Q: What chemical problem does this site pose?

A: The target, organic hydroperoxide resistance protein from Streptosporangiaceae, offers an exposed strand edge beside helices. A binder has to satisfy backbone hydrogen bonds and cover nonpolar surface while accommodating the charged side chains around it. Every structure and binding outcome here is computed, not measured.

Q: The target sequence is: MNHDARPDPQRPGTTVASDYSGPGVEAETAGDGAAPRDASGEADGYSTLYTARASSRGGRTGRVTAEGGTLDLEMRAPRELGGPGGAVDPEQLLAAAYAACFHNSLELVAGRGGVDTGGASVDAAVELRKRGKSDDYAIGVELTVHLPQADPETARRLTEQAHRHCPYSKALLSGVEVGVHVA

The starting 68-residue minibinder is: GRYADTYELLELLRRGNSVVRVRRRLDTGEVIVSIAILPREPDDASDDEATRSRILARARAFFARVSQ

This is the structural model for those sequences.
């Protein structure tokens, strides 16, 4: 979120650390590699609040289910990609999740500022892109916020604040820890 | 489509790896804010005007493809 202002571009490569030990030493960058921990032992200062779990079976012609039975969706490739259509695809799932998550952040930041978000909505578009003829794929994302009761400056400010707050925005702009394991 | 020409562009701004577009719908006055998140290109780190213009052009093309 704050990486566009990255500890001032005028000092690239300088590590900001609260407890580094001295001149010319960048020890203790963002903590000592074992940054202060809560009782759960998490080093980044975050505590786990909730973990959602989902499974894919059968790939693009199968199903996606969530633990607890709250999600159970048929998966089919869209017609635009040569599939049969008529069911969900990974881009739709990301678009829906991101729209919902962003809307929650929008409500939070607007509430802090005393702004009524009645009637607001968030749309997300996820574009699947391909580099040339390779199997190198990427996505682009558009979020669109409708704030019918806000003036332009307030709408822009709240939307940018929500973008800085939203966990999905943070993940896409700054990255997240990803573990990949074969069982 | 016929709705593509009913908006006034108020701002198109780069915010790090995002581009923010603020439009007003002409018939209702409704303000709509869009954010585009695009894959980073190798030379996007520069803050010079040419880089800024190129990034904004990519975002405008992207918005045209995905927005109504």

Does binding survive the binder replacements leucine 10 to asparagine, arginine 21 to alanine and phenylalanine 62 to tryptophan?

A: No, predicted binding is impaired. Position 10 leaves the target's Pro152, position 21 loses its salt bridge to the target's Glu142, and Trp62 lacks phenylalanine's contact with the target's Glu127. The pose also shifts, and no single replacement can be blamed. The starting design remains the current lead.

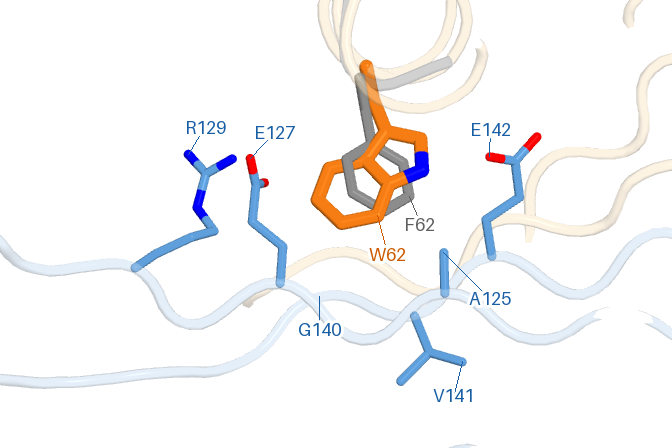
Phenylalanine 62 to tryptophan near the target's Glu127 and Glu142, with the old side chain gray, the new one orange and target residues blue. The close-ups each come from a single predicted structure, whose polar contacts are dashed; the discussion ignores those that don't recur across predictions.

Q: How does predicted affinity change with arginine 14 to proline?

A: It rises, and this design becomes the current lead. Neither residue touches the target steadily, so contacts do not explain the gain. Proline restricts the backbone and may steady this binder loop.

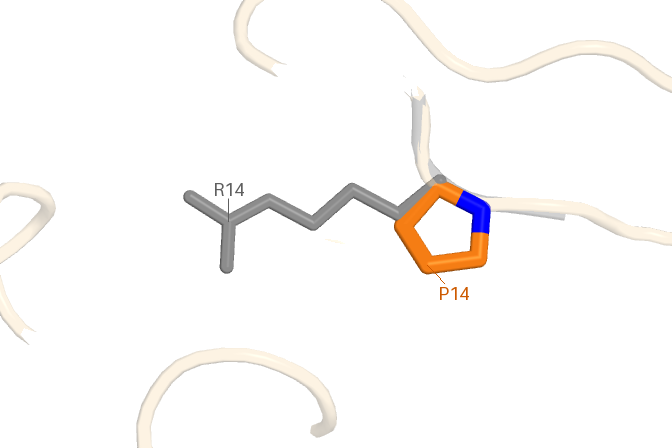
Arginine 14 to proline, with no target residue close enough to draw.

Q: Would valine 20 to methionine hurt binding?

A: No, it is predicted to have no real effect. On the binder's second strand, valine rests against the target's Glu160, while methionine also reaches Arg156 and Thr159. The wider contact brings no evident benefit, and Val20 stays.

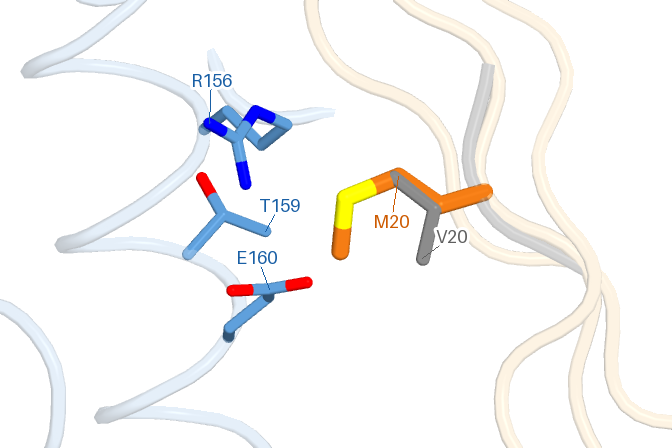
Valine 20 to methionine beside the target's Arg156, Thr159 and Glu160.

Q: Is a design with arginine 25 to asparagine, isoleucine 32 to threonine and serine 46 to glycine a stronger or weaker candidate?

A: Stronger, the prediction suggests, and all three enter the current lead. Positions 25 and 46 make no lasting target contact before or after. On the third strand, Thr32 lies against the target's His146 as isoleucine does, and neighbouring Val33 gains contact with the target's Arg156. The credit cannot be divided.

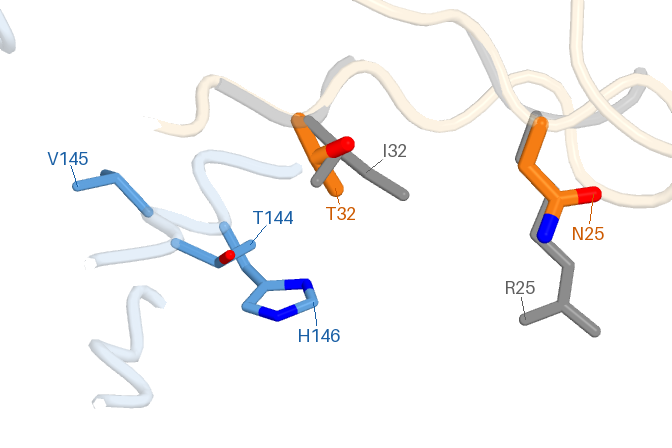
Isoleucine 32 to threonine and arginine 25 to asparagine, with the target's Thr144, Val145 and His146.

Q: What is the effect of glutamate 30 to aspartate, isoleucine 35 to phenylalanine and phenylalanine 63 to tyrosine?

A: Negative, and strongly so in the prediction. Position 30 trades a faint touch on the target's His146 for contact with Pro148, while position 63 stays against the target's Glu142. Phe35 keeps isoleucine's backbone bond and its contacts with the target's Phe102, Thr159 and His163, adding side-chain contact with Leu143. The ring may crowd this pocket, though it is not tested alone. None is kept.

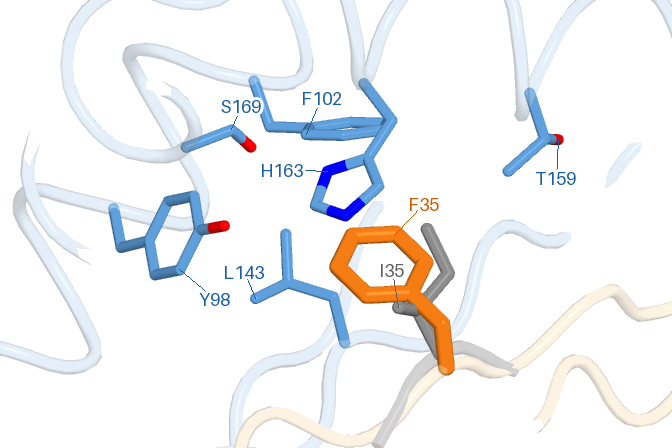
Isoleucine 35 to phenylalanine among the target's Phe102, Leu143, Thr159 and His163.

Q: How would you characterise leucine 13 to glycine?

A: Favourable: predicted binding improves, giving a new current lead. Leucine only grazes the target's Arg156, and glycine only grazes its Leu173, but the surroundings rearrange. The binder's Glu8 takes over the salt bridge to Arg156 from Glu11, Leu10 moves from the target's Pro152 to Glu160, and Pro14 meets the target's Ser174. Glycine's backbone freedom plausibly lets the loop settle differently.

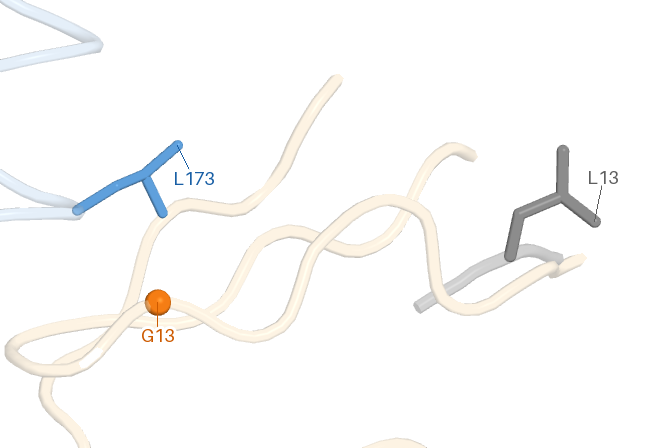
Leucine 13 to glycine near the target's Leu173, with the old binder laid onto the new pose.

Q: Do leucine 10 to glutamine, arginine 21 to lysine and phenylalanine 62 to alanine leave binding intact?

A: No, modelled binding is badly impaired, and they are dropped. Position 10 keeps the target's Glu160 but loses His163. Lys21, though still positive, fails to hold arginine's salt bridge to the target's Glu142. On the binder's helix, Phe62 covers the target's Glu127, Gly140, Val141 and Glu142, whereas alanine reaches only Glu142. Any of these losses could contribute.

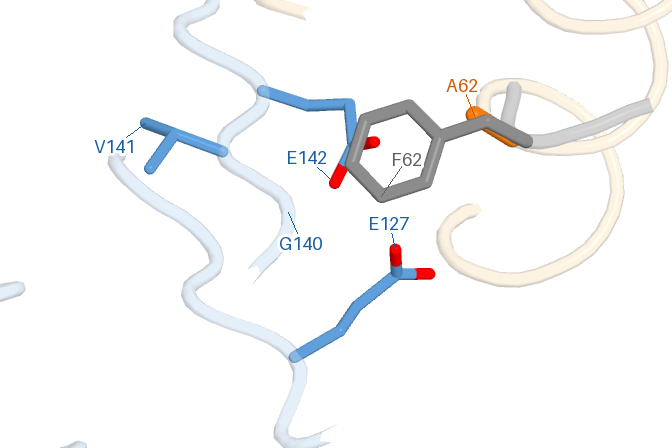
Phenylalanine 62 to alanine opposite the target's Glu127, Gly140, Val141 and Glu142.

Q: What happens to predicted affinity with arginine 24 to tyrosine, leucine 38 to phenylalanine and arginine 65 to histidine?

A: It falls sharply, so the current lead stands. Tyr24 sits more firmly on the target's Pro152, while Phe38 loses leucine's faint contacts with the target's Arg129 and Gly140. His65 makes a hydrogen bond to the target's Glu127 where arginine makes a salt bridge. Losing that charge pair may matter, but the three effects are inseparable.

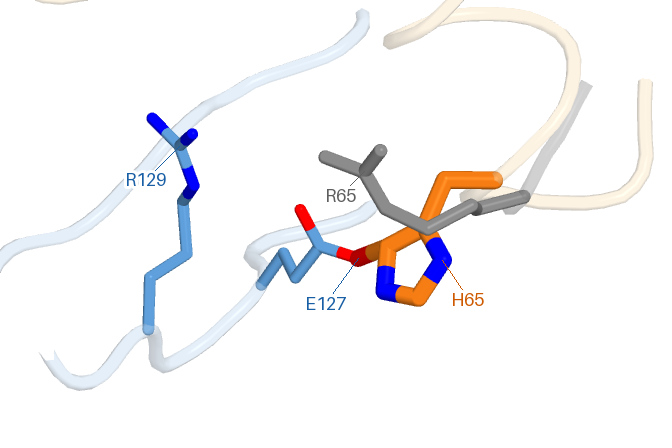
Arginine 65 to histidine near the target's Glu127 and Arg129.

Q: Would leucine 10 to lysine, asparagine 17 to glutamine and alanine 36 to glutamate hurt binding?

A: Yes, they are predicted to hurt greatly, and none is retained. Lys10 forms a salt bridge with the target's Glu160 but gives up leucine's contact with His163. Position 17 brushes the target's Leu173 either way. Glu36 brings negative charge near the target's Glu142, which loses its salt bridge to the binder's Arg21.

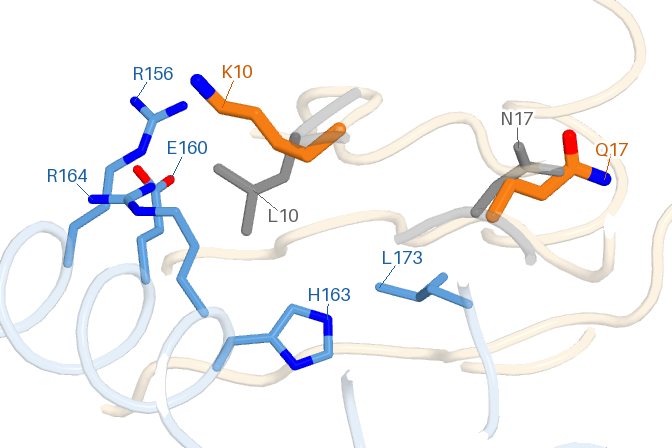
Leucine 10 to lysine and asparagine 17 to glutamine, with the target's Glu160, His163 and Leu173.

Q: Does alanine 36 to glutamate alone make a stronger or weaker candidate?

A: Much weaker, by prediction, so Ala36 stays. On the third strand, alanine lightly touches the target's Val141, and glutamate also approaches Glu142. Repulsion between the carboxylates is a likely cause. This replacement could by itself account for the previous design's drop.

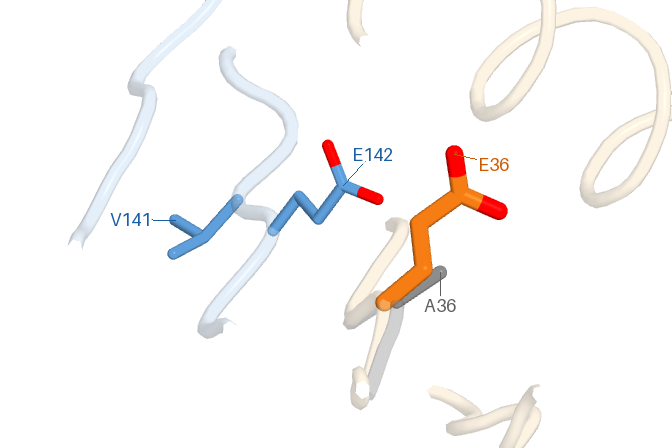
Alanine 36 to glutamate beside the target's Val141 and Glu142.

Q: What does threonine 32 to valine do?

A: Negative, in the model, and Thr32 is kept. These similarly shaped residues both contact the target's His146. Farther away, the binder's Glu8 loses the target's Arg156 to Glu11, and Pro14 leaves the target's Ser174. A polar side chain may suit position 32 better than valine or the original isoleucine, but local contacts do not show why.

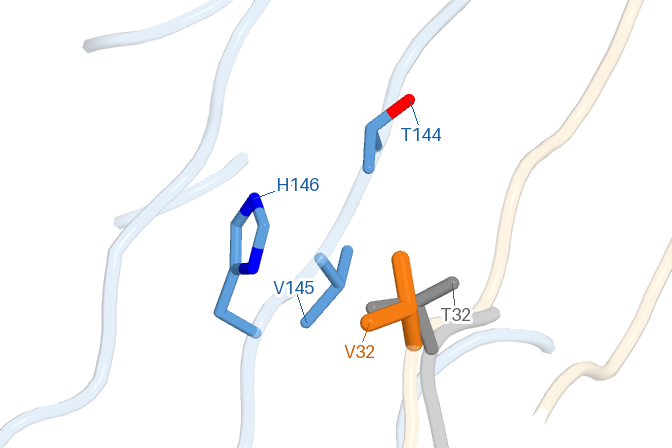
Threonine 32 to valine by the target's Thr144, Val145 and His146.

Q: Characterise the effect of arginine 15 to proline.

A: Unfavourable: predicted binding suffers, and Arg15 remains. This loop arginine lies against the target's Leu173 and Ser174 and makes a backbone hydrogen bond with Leu173. Proline keeps none of this, perhaps because it lacks an amide hydrogen and constrains the loop.

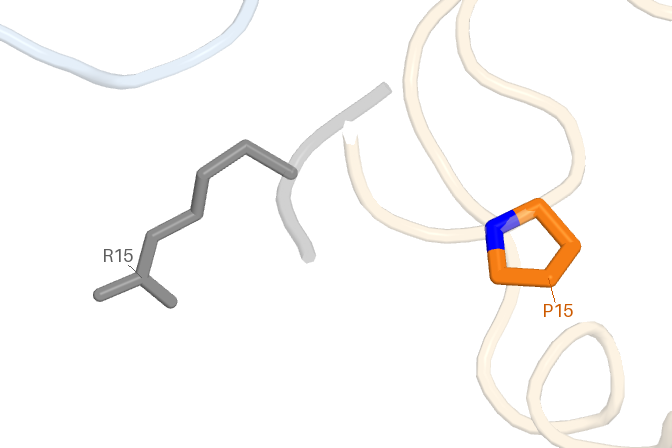
Arginine 15 to proline, with the old binder laid onto the new pose and no target residue close enough to draw.

Q: Does leucine 38 to methionine leave binding intact?

A: Yes, predicted binding is essentially untouched. Leucine skims the target's Arg129 and Gly140, and methionine skims only Arg129, so little seems at stake in this exchange. The current lead keeps Leu38.

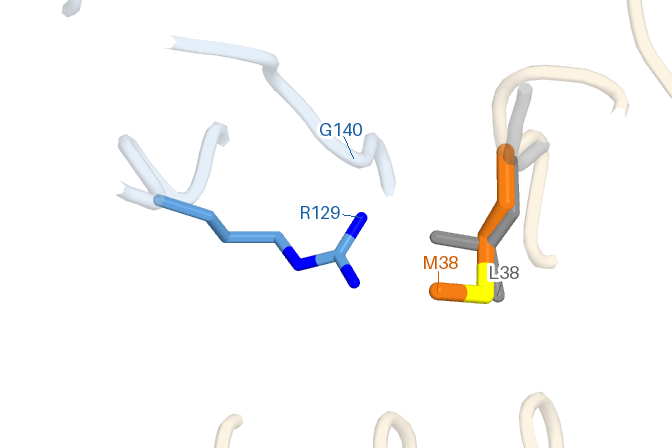
Leucine 38 to methionine near the target's Arg129 and Gly140.

Q: Describe the change in predicted affinity with glutamate 41 to lysine.

A: It falls, and Glu41 stays. Neither loop residue has a stable target contact, so the cause is uncertain. The charge reversal might be unfavourable at a distance from the target's Arg129 and Arg131.

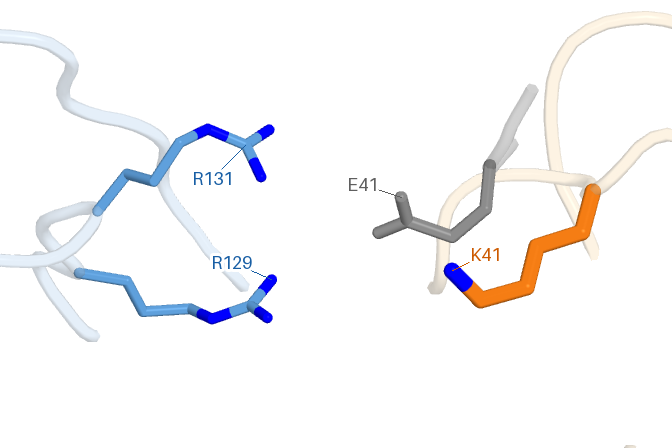
Glutamate 41 to lysine, with the target's Arg129 and Arg131.

Q: Would serine 34 to asparagine hurt binding?

A: Yes, it is expected to hurt, and is not adopted. On the third strand, serine hydrogen-bonds to the target's Thr144 and nestles against it. Asparagine bonds to both Thr144 and Glu142, but the binder's Arg21 loses its salt bridge to Glu142. The added hydrogen bond may displace a more valuable interaction.

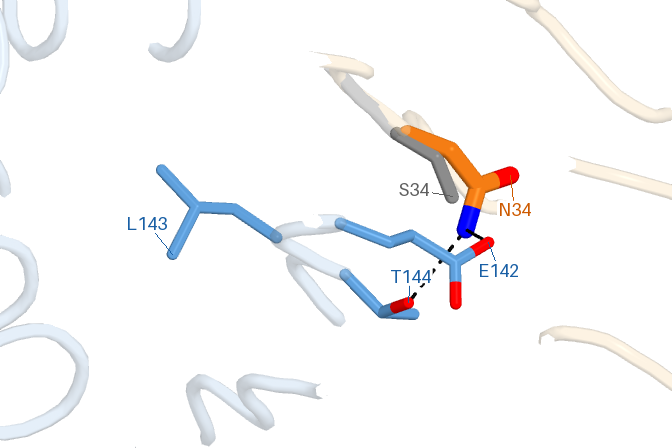
Serine 34 to asparagine beside the target's Glu142, Leu143 and Thr144.

Q: Is isoleucine 37 to glutamate a stronger or weaker candidate?

A: Far weaker, the model indicates, so Ile37 stays. Isoleucine fits among the target's Tyr98, Val141, Leu143, His163 and Leu172. Glutamate keeps the backbone bond to Val141 and hydrogen-bonds to His163, but loses that packing. Placing a charge in this largely nonpolar pocket is probably costly too.

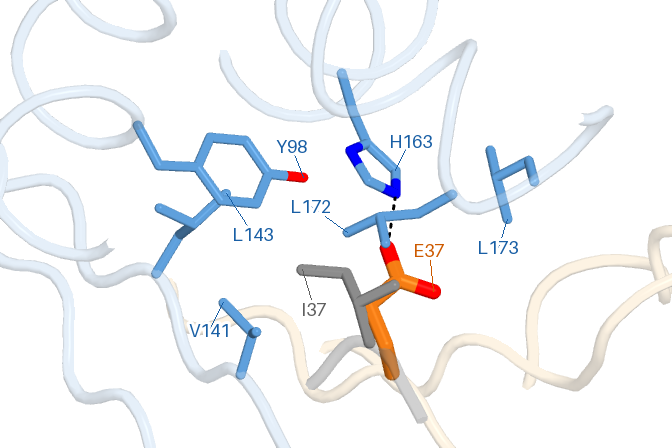
Isoleucine 37 to glutamate among the target's Tyr98, Val141, Leu143, His163 and Leu172.

Q: What is the effect of glutamate 8 to arginine, proline 14 to glutamine and arginine 24 to glutamate?

A: Negative, as predicted, and none is kept. Position 8 loses its salt bridge to the target's Arg156, position 14 leaves the target's Ser174, and position 24 loses a faint touch on the target's Pro152. The binder's Arg15 also gives up its backbone bond to the target's Leu173. The loop appears to shift, with no single cause isolated.

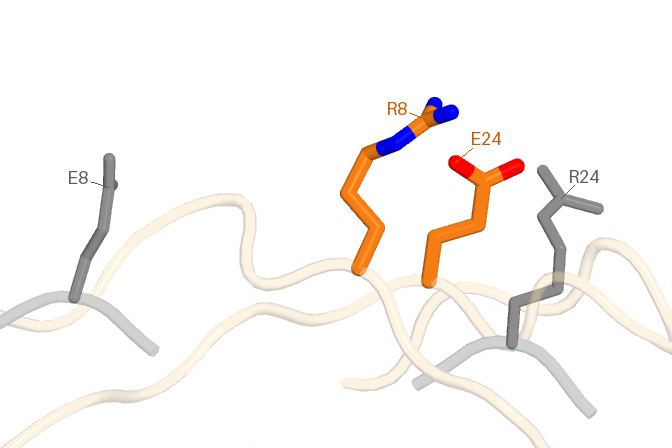
Glutamate 8 to arginine and arginine 24 to glutamate, with the old binder laid onto the new pose and no target residue close enough to draw.

Q: Which design is best overall?

A: The one carrying Gly13, Pro14, Asn25, Thr32 and Gly46. Its predicted binding is far better than the starting design's, and its interface is modelled with confidence.

Its sequence is: GRYADTYELLELGPRGNSVVRVRRNLDTGEVTVSIAILPREPDDAGDDEATRSRILARARAFFARVSQ

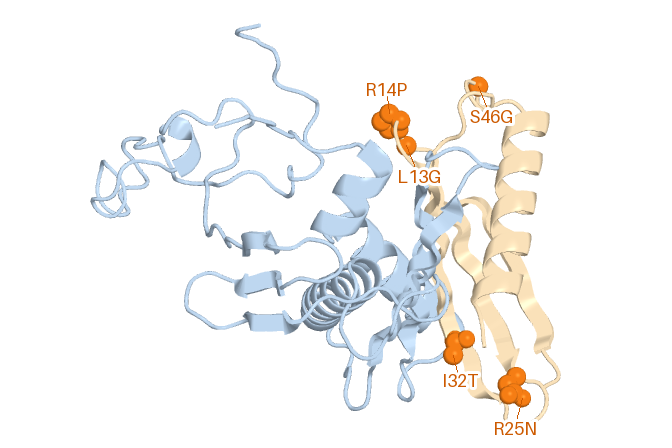
The final complex, with the target pale blue, the binder pale orange and side chains that differ from the start as orange spheres.

Q: What does this target want from a binder?

A: The predictions favour a strand whose residues 33, 35 and 37 pair with the backbone of the target's Val145, Leu143 and Val141. Its branched nonpolar side chains, Val33, Ile35 and Ile37, face the target's helices. Between them, small Ser34 and Ala36 are preferred, with polar Thr32 alongside.

They also favour a loop with Gly13, Pro14 and Arg15 running beside the target's Leu173 and Ser174. The binder's Glu8, Arg21 and Arg65 pair with the target's Arg156, Glu142 and Glu127 respectively, while the binder's Leu10 and Phe62 supply packing, although these five are only replaced in combinations.

They disfavour glutamate at binder positions 36 and 37, proline at 15, valine at 32, asparagine at 34, lysine at 41 and possibly an aromatic ring at 35. An extra contact does not reliably improve predicted binding, especially when it displaces an existing one.